The binder covers a largely helical surface of its target, a thioesterase domain-containing protein from Actinomycetota. Here a helix near the target's N-terminus, a central helix and the C-terminal end present nonpolar side chains among polar groups and loops. The binder is a helical miniprotein of 94 residues.

Target sequence: MSDTNDTSIPVEEFLKHMPYGMGGMNEKLGVELLYISAERVEGRMPVAGNEQPMGLLHGGASIALAETLGSVGSAIHAMANGGVAVGVDINATHHRAATSGYVHAVATAIHRGRTSAAYEIVITNDEGKRVCTSRITCAIVPADRFA

Starting binder: PTREERLVRAIAAANNPSAEELAEMIRQLREAAKGAEPALRARVLELLDQNEGLVRRLPGMGPRKRKIWIGQIQIALLLIAMELVRDRRRRARR

Folding the sequences together gives this model.
């Protein structure tokens, strides 16, 4: 299971099978998925349009980006194992302001279990400097019971 | 291309498949699983049984819920097919 969960699925193929695509919130934020697997998810989000009142990237937007990536990784893991992922909690530490360009996020699996999955998400700016560190935990429930 | 590789392509290419089309994908994946390593075969068959159960529930869902679950089932079957391709390649290297 762990070896096979490293297989990436093309972003286009993943989204093609989602009736709401990225979803309304991610569309508003401009979140783009760039790489998808159970072990690793990559994405980015523009700063423009996502500013807080002082002109810096809103911390909540960073958290929404982290949530998206961790949830996608959890969903791939869960679907490969007959389940669906539901979010339980997320935390974040904001290290550095971002003022322009994009922020880039990488979610990496901390734990891929039968009943839970956890991901660390590191968000960096265009210069590769760490902007935010996040951790998300998702519960995995059997698909036939959740449907 | 192998049977497994053709299944990956066919499942990925299907656009909004019917319950009947999903059931056929499941049937073909069961056939492909017969050649897999025993532990993988057992796990795949269990997953396919679970997805077949979900397919049977599709007619009772409202239209919005049905579309969501068709997508979920299709991705699950694609991941299974990709796993069978990896298994075939691992066995071919021995």
């Amino acid at each position: 299971m762990s070896d096979t969960n490293d297989t990436s699925i093309p972003v286009e193929e993943f989204l093609k099978h989602m009736p709401y695509g990225m979803g309304g919130m991610n569309e508003k934020l401009g979140v783009e998925l760039l790489y998808i697997s159970a072990e690793r998810v990559e994405g980015r989000m523009p700063v423009a349009g996502n500013e807080q009142p002082m002109g810096l990237l809103h911390g909540g937007a960073s958290i929404a980006l982290a949530e998206t990536l961790g949830s996608v990784g959890s969903a791939i893991h869960a679907m490969a194992n007959g389940g669906v992922a539901v979010g339980v909690d997320i935390n974040a530490t904001h290290h550095r302001a971002a003022t322009s360009g994009y922020v880039h996020a990488v979610a990496t699996a901390i734990h891929r279990g039968r009943t839970s999955a956890a991901y660390e998400i590191v968000i960096t700016n265009d210069e590769g400097k760490r902007v935010c560190t996040s951790r998300i935990t998702c519960a995995i429930v059997p698909a036939d019971r959740f449907a | 291309p192998t049977r497994e590789e053709r299944l990956v392509r066919a499942i990925a290419a299907a656009n909004n498949p019917s319950a009947e089309e999903l059931a056929e994908m499941i049937r073909q994946l069961r056939e492909a699983a017969k050649g897999a390593e025993p532990a993988l075969r057992a796990r795949v068959l269990e997953l396919l049984d679970q997805n077949e159960g979900l397919v049977r529930r599709l007619p009772g869902m409202g239209p919005r819920k049905r579309k969501i679950w068709i997508g979920q089932i299709q991705i699950a079957l694609l991941l299974i097919a990709m796993e069978l391709v990896r298994d075939r390649r691992r066995r071919a290297r021995r």

All structures and binding effects described here are computed, not measured. At the start, the binder's fourth helix makes most of the contacts, with additions from the first and third. Every swap is made in the binder, and each variant is built on the best design so far and compared with it.

The first variant combines p.Lys67Met and p.Ile75His in helix 4. Lys67 rests against target Pro19, and Ile75 against target Phe14, His17 and Met79. Once these swaps are made, the predicted interaction is severely undermined. The binder can no longer be placed reliably, so its new contacts are unknown. Burying a polar histidine among mostly nonpolar neighbours may be costly, but either swap could be responsible, and both are dropped.

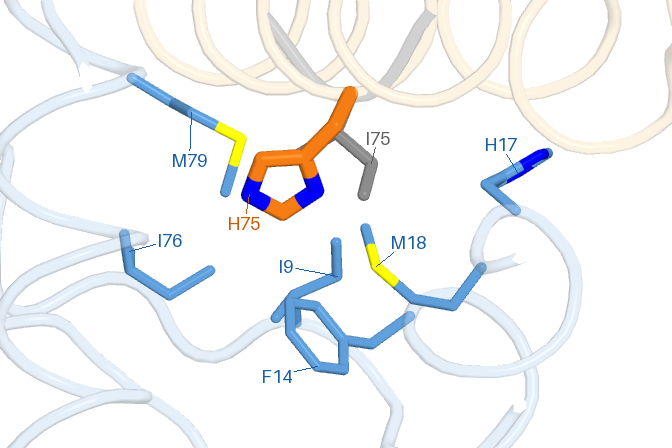
The p.Ile75His swap, overlaid on the earlier pose, with the old side chain gray, the new one orange, and target Ile9, Phe14, His17, Met18, Ile76 and Met79 blue. In every panel, a dashed line is a polar contact in that particular model; the text follows the consensus of the predictions, so the two can differ.

In helix 1, p.Ile11Leu changes a residue that only grazes target His17. This variant is computed to bind comparably to the starting design. Leucine grazes the same histidine, suggesting that branching matters little at such a marginal contact. Ile11 stays.

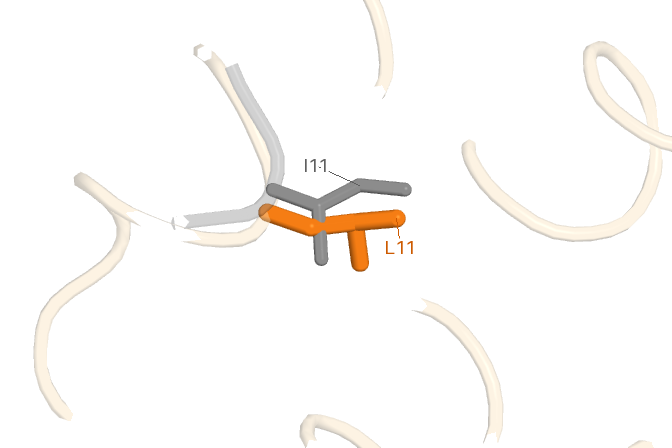
The p.Ile11Leu swap, with no target residue near enough to draw.

Next, p.Ala12Ser in helix 1 accompanies p.Ile75Phe. Ala12 hydrogen-bonds through its backbone to target Lys16, while Ile75 meets target Phe14, His17 and Met79. This variant is predicted to bind more strongly than the starting design. Ser12 keeps the backbone bond and adds hydrogen bonds to target Glu13 and Lys16. Phe75 keeps the isoleucine's partners and also reaches target Ile9 and Ile76. A hydroxyl beside charged residues and a larger ring in a nonpolar patch both plausibly help, though their effects cannot be separated. Both are carried forward.

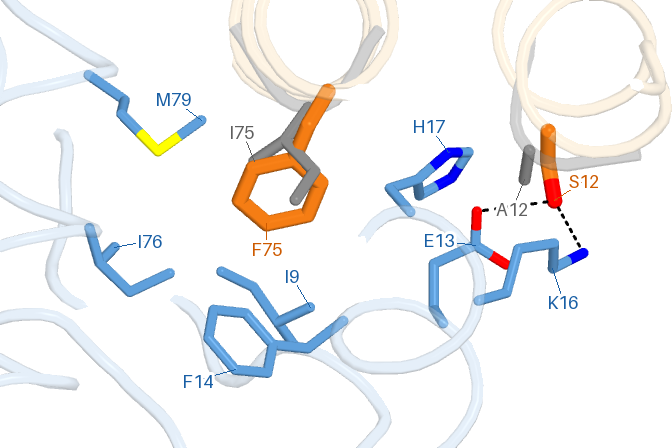
The p.Ile75Phe and p.Ala12Ser swaps with target Ile9, Glu13, Phe14, Lys16, His17, Ile76 and Met79.

In helix 3, p.Asn51Gln lengthens a side chain with no lasting target contact. Applied to the best design so far, it is predicted to be about binding-neutral. Glutamine finds no steady partner either, which probably explains the result, and Asn51 remains.

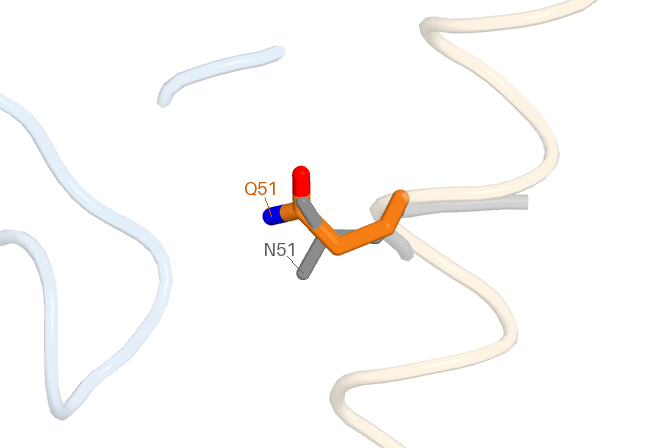
The p.Asn51Gln swap, with no target residue in drawing range.

Further along that helix, p.Leu54Met replaces a leucine lying against target Ala143 and Asp144. In the model, this renders the binder neither appreciably more nor less potent. Methionine covers the same residues, while binder Trp69 trades its contacts with target Ala143, Phe146 and Ala147 for one with Asp144. Either nonpolar side chain seems adequate, and Leu54 stays.

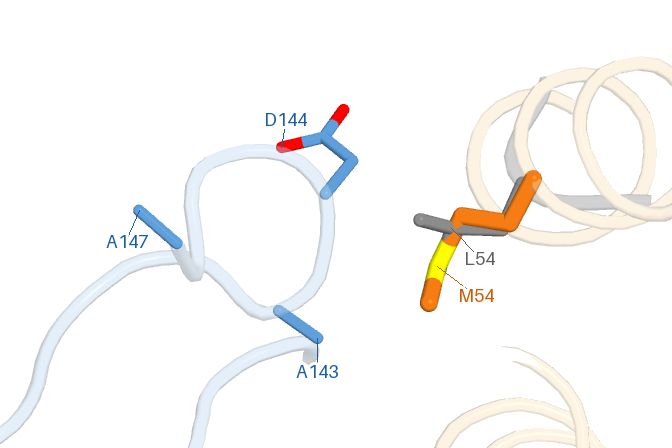
The p.Leu54Met swap beside target Ala143, Asp144 and Ala147.

Also in helix 3, p.Arg43Lys comes with p.Gln50Ile. Arg43 brushes target Thr4 and Asn81, while Gln50 lies against target Gly82 and hydrogen-bonds to its backbone. Predicted affinity after these swaps is improved. Lys43 forms a hydrogen bond to target Asn81, whereas Ile50 only skims Gly82. Elsewhere, binder Leu47 gains contact with target Ala80 and binder Arg86 bonds to target Asn5, while packing against target Thr4 is lost. The shorter lysine may position its charge better for the asparagine, but the gain belongs to the pair, and both are kept.

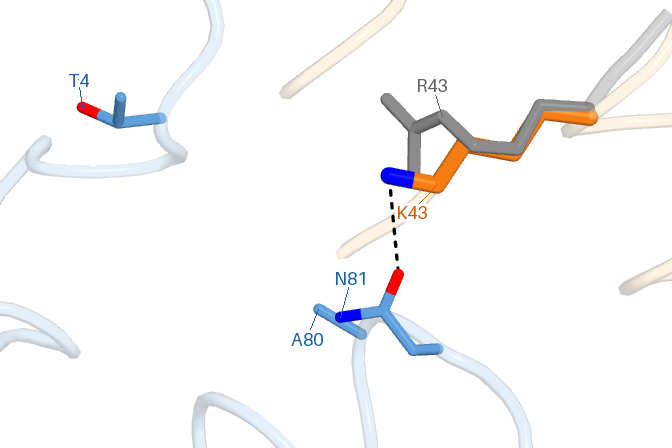
The p.Arg43Lys swap near target Thr4, Ala80 and Asn81.

Another variant pairs p.Ile50Gln with p.Arg93Trp. Ile50 has only its faint contact with target Gly82, and Arg93, at the end of helix 4, has no steady partner. With both swaps made, the modelled interaction is essentially preserved. Gln50 regains its bond to the target's Gly82 backbone and leans on Gly82 and Asp144, while Trp93 stays unengaged. The recently gained contacts of binder Leu47 and Arg86 disappear. The unchanged outcome hints that Lys43 mattered more than Ile50 in the previous pair. Neither swap is adopted.

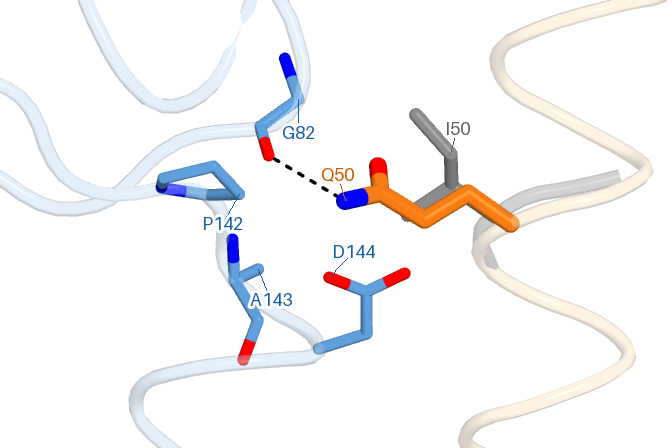
The p.Ile50Gln swap with target Gly82, Pro142, Ala143 and Asp144.

The swap p.Ile50Asn revisits the position beside target Gly82, together with p.Gln74Leu in helix 4, where glutamine rests on target His17. By computation, this binder compares very unfavorably with the best design so far. No dependable pose emerges from which to read contacts. The target histidine may prefer a polar neighbour to leucine, although this pair alone cannot assign the blame. Both swaps are discarded.

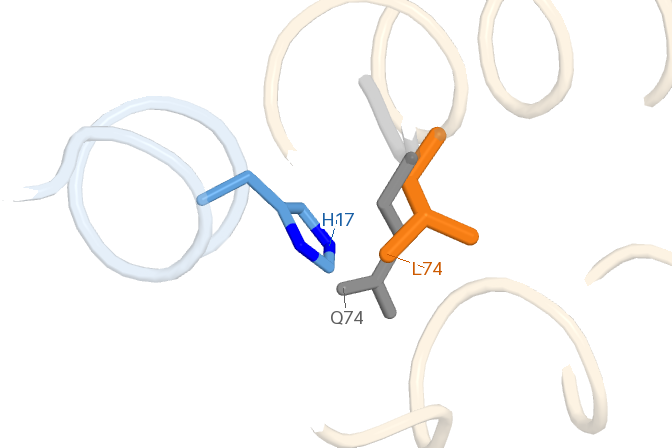
The p.Gln74Leu swap next to target His17.

Within helix 4, p.Trp69Leu is tried with p.Gly71Asn. Trp69 spreads across target Ala143, Phe146 and Ala147, and Gly71 just reaches target His17. The variant is expected to bind more weakly than the best design so far. Leu69 retains only a glancing contact with target Ala147, while Asn71 settles against target His17 and Pro19. Binder Arg57 exchanges its hydrogen bonds to the target backbone for a salt bridge with Asp144. Losing the broad indole ring plausibly outweighs the new contacts, though neither swap is tested alone. Neither is kept.

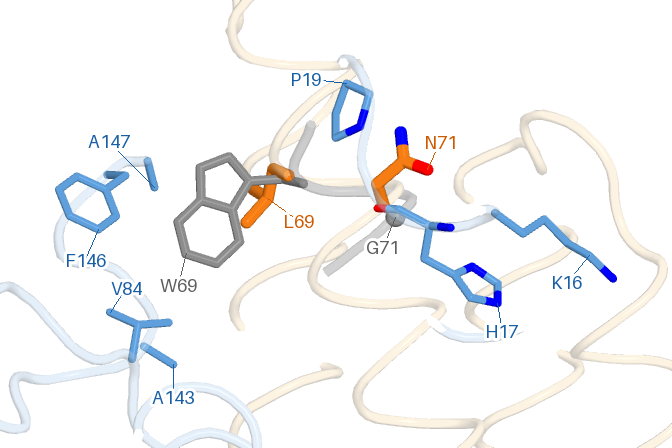
The p.Trp69Leu and p.Gly71Asn swaps with target Lys16, His17, Pro19, Val84, Ala143, Phe146 and Ala147.

On the same helix, p.Gln72His replaces a glutamine in light contact with target Met18, Met79 and Val84. The swap is predicted to make the binder more potent. His72 sits firmly against target Met79, and its flat, less flexible ring probably offers the methionine a better surface than the amide does. It joins the best design so far.

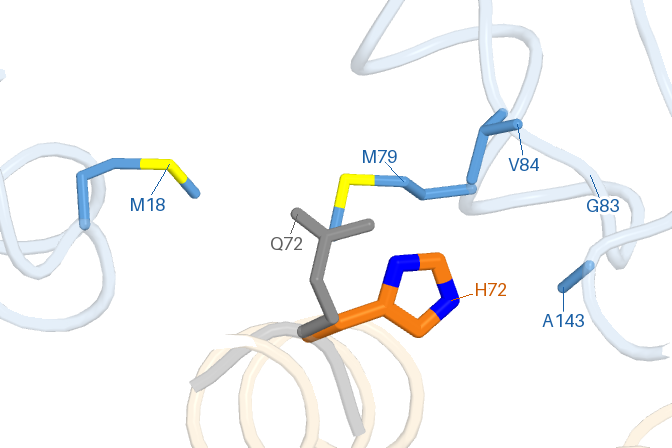
The p.Gln72His swap among target Met18, Met79, Gly83, Val84 and Ala143.

The swaps p.Lys65Trp and p.Glu83Gly lie far apart on helix 4. Lys65 now only brushes target Ala147, and Glu83 has no persistent contact. Computed affinity after this pair is sharply reduced. Neither new residue engages the target steadily, and binder Arg86 even gains a salt bridge with target Asp3, so the contacts do not explain the loss. Glycine may destabilize the helix, or tryptophan may be awkward to accommodate. Both are rejected.

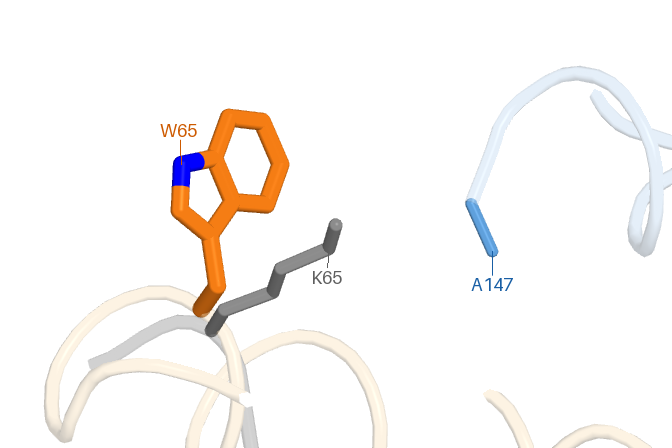
The p.Lys65Trp swap near target Ala147.

Next come p.His72Ile and p.Ala76Gln, one helical turn apart. His72 lies against target Met79, which Ala76 touches lightly. Once they are made, the predicted interaction is greatly weakened. Ile72 merely skims target His17 and Met79, Gln76 presses against that methionine, and binder Leu47 loses target Ala80. Branched isoleucine may be a poor substitute for the ring, or glutamine may crowd the site. His72 and Ala76 remain.

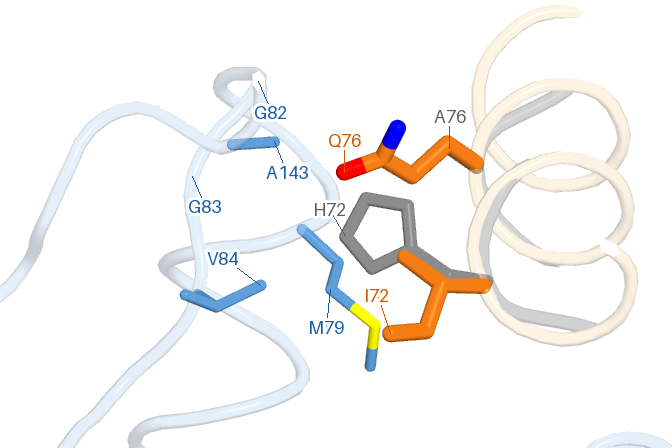
The p.His72Ile and p.Ala76Gln swaps with target Met79, Gly82, Gly83, Val84 and Ala143.

The swap p.Leu79Ile alters a helix 4 leucine nestled against target Ile9, Met79 and Ala80. This variant is computed to bind less favorably than the best design so far. Ile79 touches the same partners only faintly, and binder Ile68 loses contact with target Tyr20. Isoleucine is similarly nonpolar but branches nearer the backbone, so shape is the likely cause. Leu79 is retained.

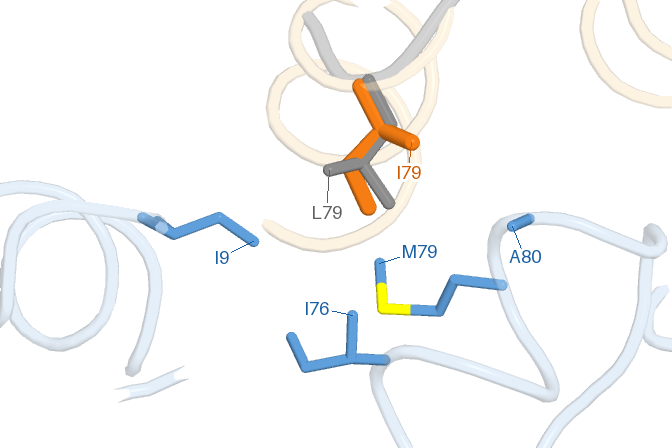
The p.Leu79Ile swap beside target Ile9, Ile76, Met79 and Ala80.

With p.His72Ser, a small hydroxyl side chain replaces the ring resting on target Met79. This variant is expected to show far weaker binding than the best design so far. Ser72 holds no steady contact, the binder shifts on the target, and binder Leu78 loses target Glu13. Since the swap is made alone, it suggests that the histidine helps seat the helix. His72 stays.

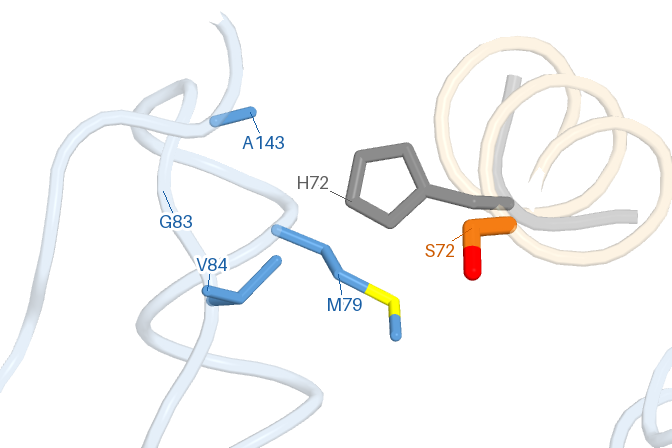
The p.His72Ser swap with target Met79, Gly83, Val84 and Ala143.

The swap p.Ile50Asn returns, now with p.Gln74Asn. Ile50 grazes target Gly82, and Gln74 lies against target His17. Applied to the best design so far, the pair is roughly binding-neutral in the model. Asn50 has no steady partner, while Asn74 both rests on target His17 and hydrogen-bonds to it. Because Asn50 is tolerated here, Leu74 becomes the likelier cause of the earlier large loss, although the backgrounds differ at position 72. Neither swap is carried forward.

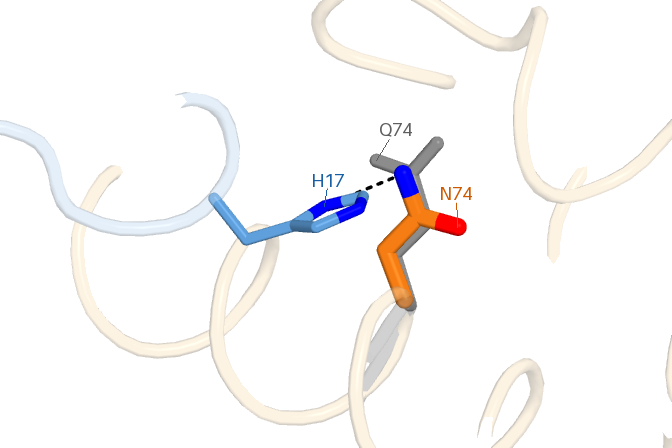
The p.Gln74Asn swap next to target His17.

The best design overall carries p.Ala12Ser, p.Arg43Lys, p.Gln50Ile, p.Gln72His and p.Ile75Phe. It is predicted to bind far better than the start, and its interface is modelled with confidence.

Final binder: PTREERLVRAISAANNPSAEELAEMIRQLREAAKGAEPALRAKVLELLDINEGLVRRLPGMGPRKRKIWIGHIQFALLLIAMELVRDRRRRARR

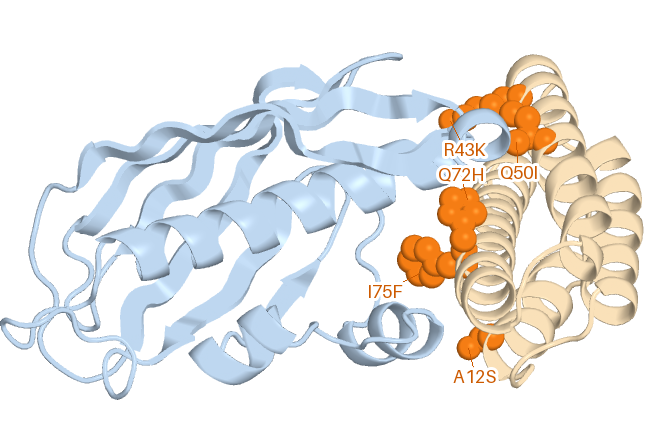
The final complex, with the target pale blue, the binder pale orange, and side chains that differ from the start as orange spheres.

The predictions favor a binder whose fourth helix fits closely around target Met79 and its neighbours. That means a histidine ring at binder position 72, leucine at 79, and phenylalanine at 75, reaching target Ile9, Phe14 and His17 as well. Paired swaps also point, less firmly, to a broad aromatic at 69 against the target's C-terminal end and an amide at 74 beside target His17. Around this core, the favored design uses polar side chains: Ser12 bonds to target Glu13 and Lys16, Arg57 to the target's C-terminal backbone, and Arg86 to target Thr7. Lys43 may help near target Asn81, though its hydrogen bond is not among the steady contacts of the final model.

Binder positions 11, 50, 51, 54 and 93 appear tolerant of the alternatives tried. The predictions argue most directly against serine at 72 and isoleucine at 79. On the evidence of pairs, they also discourage Met67 with His75, Leu69 with Asn71, Ile72 with Gln76, Trp65 with Gly83, and probably a nonpolar leucine in place of the amide at 74.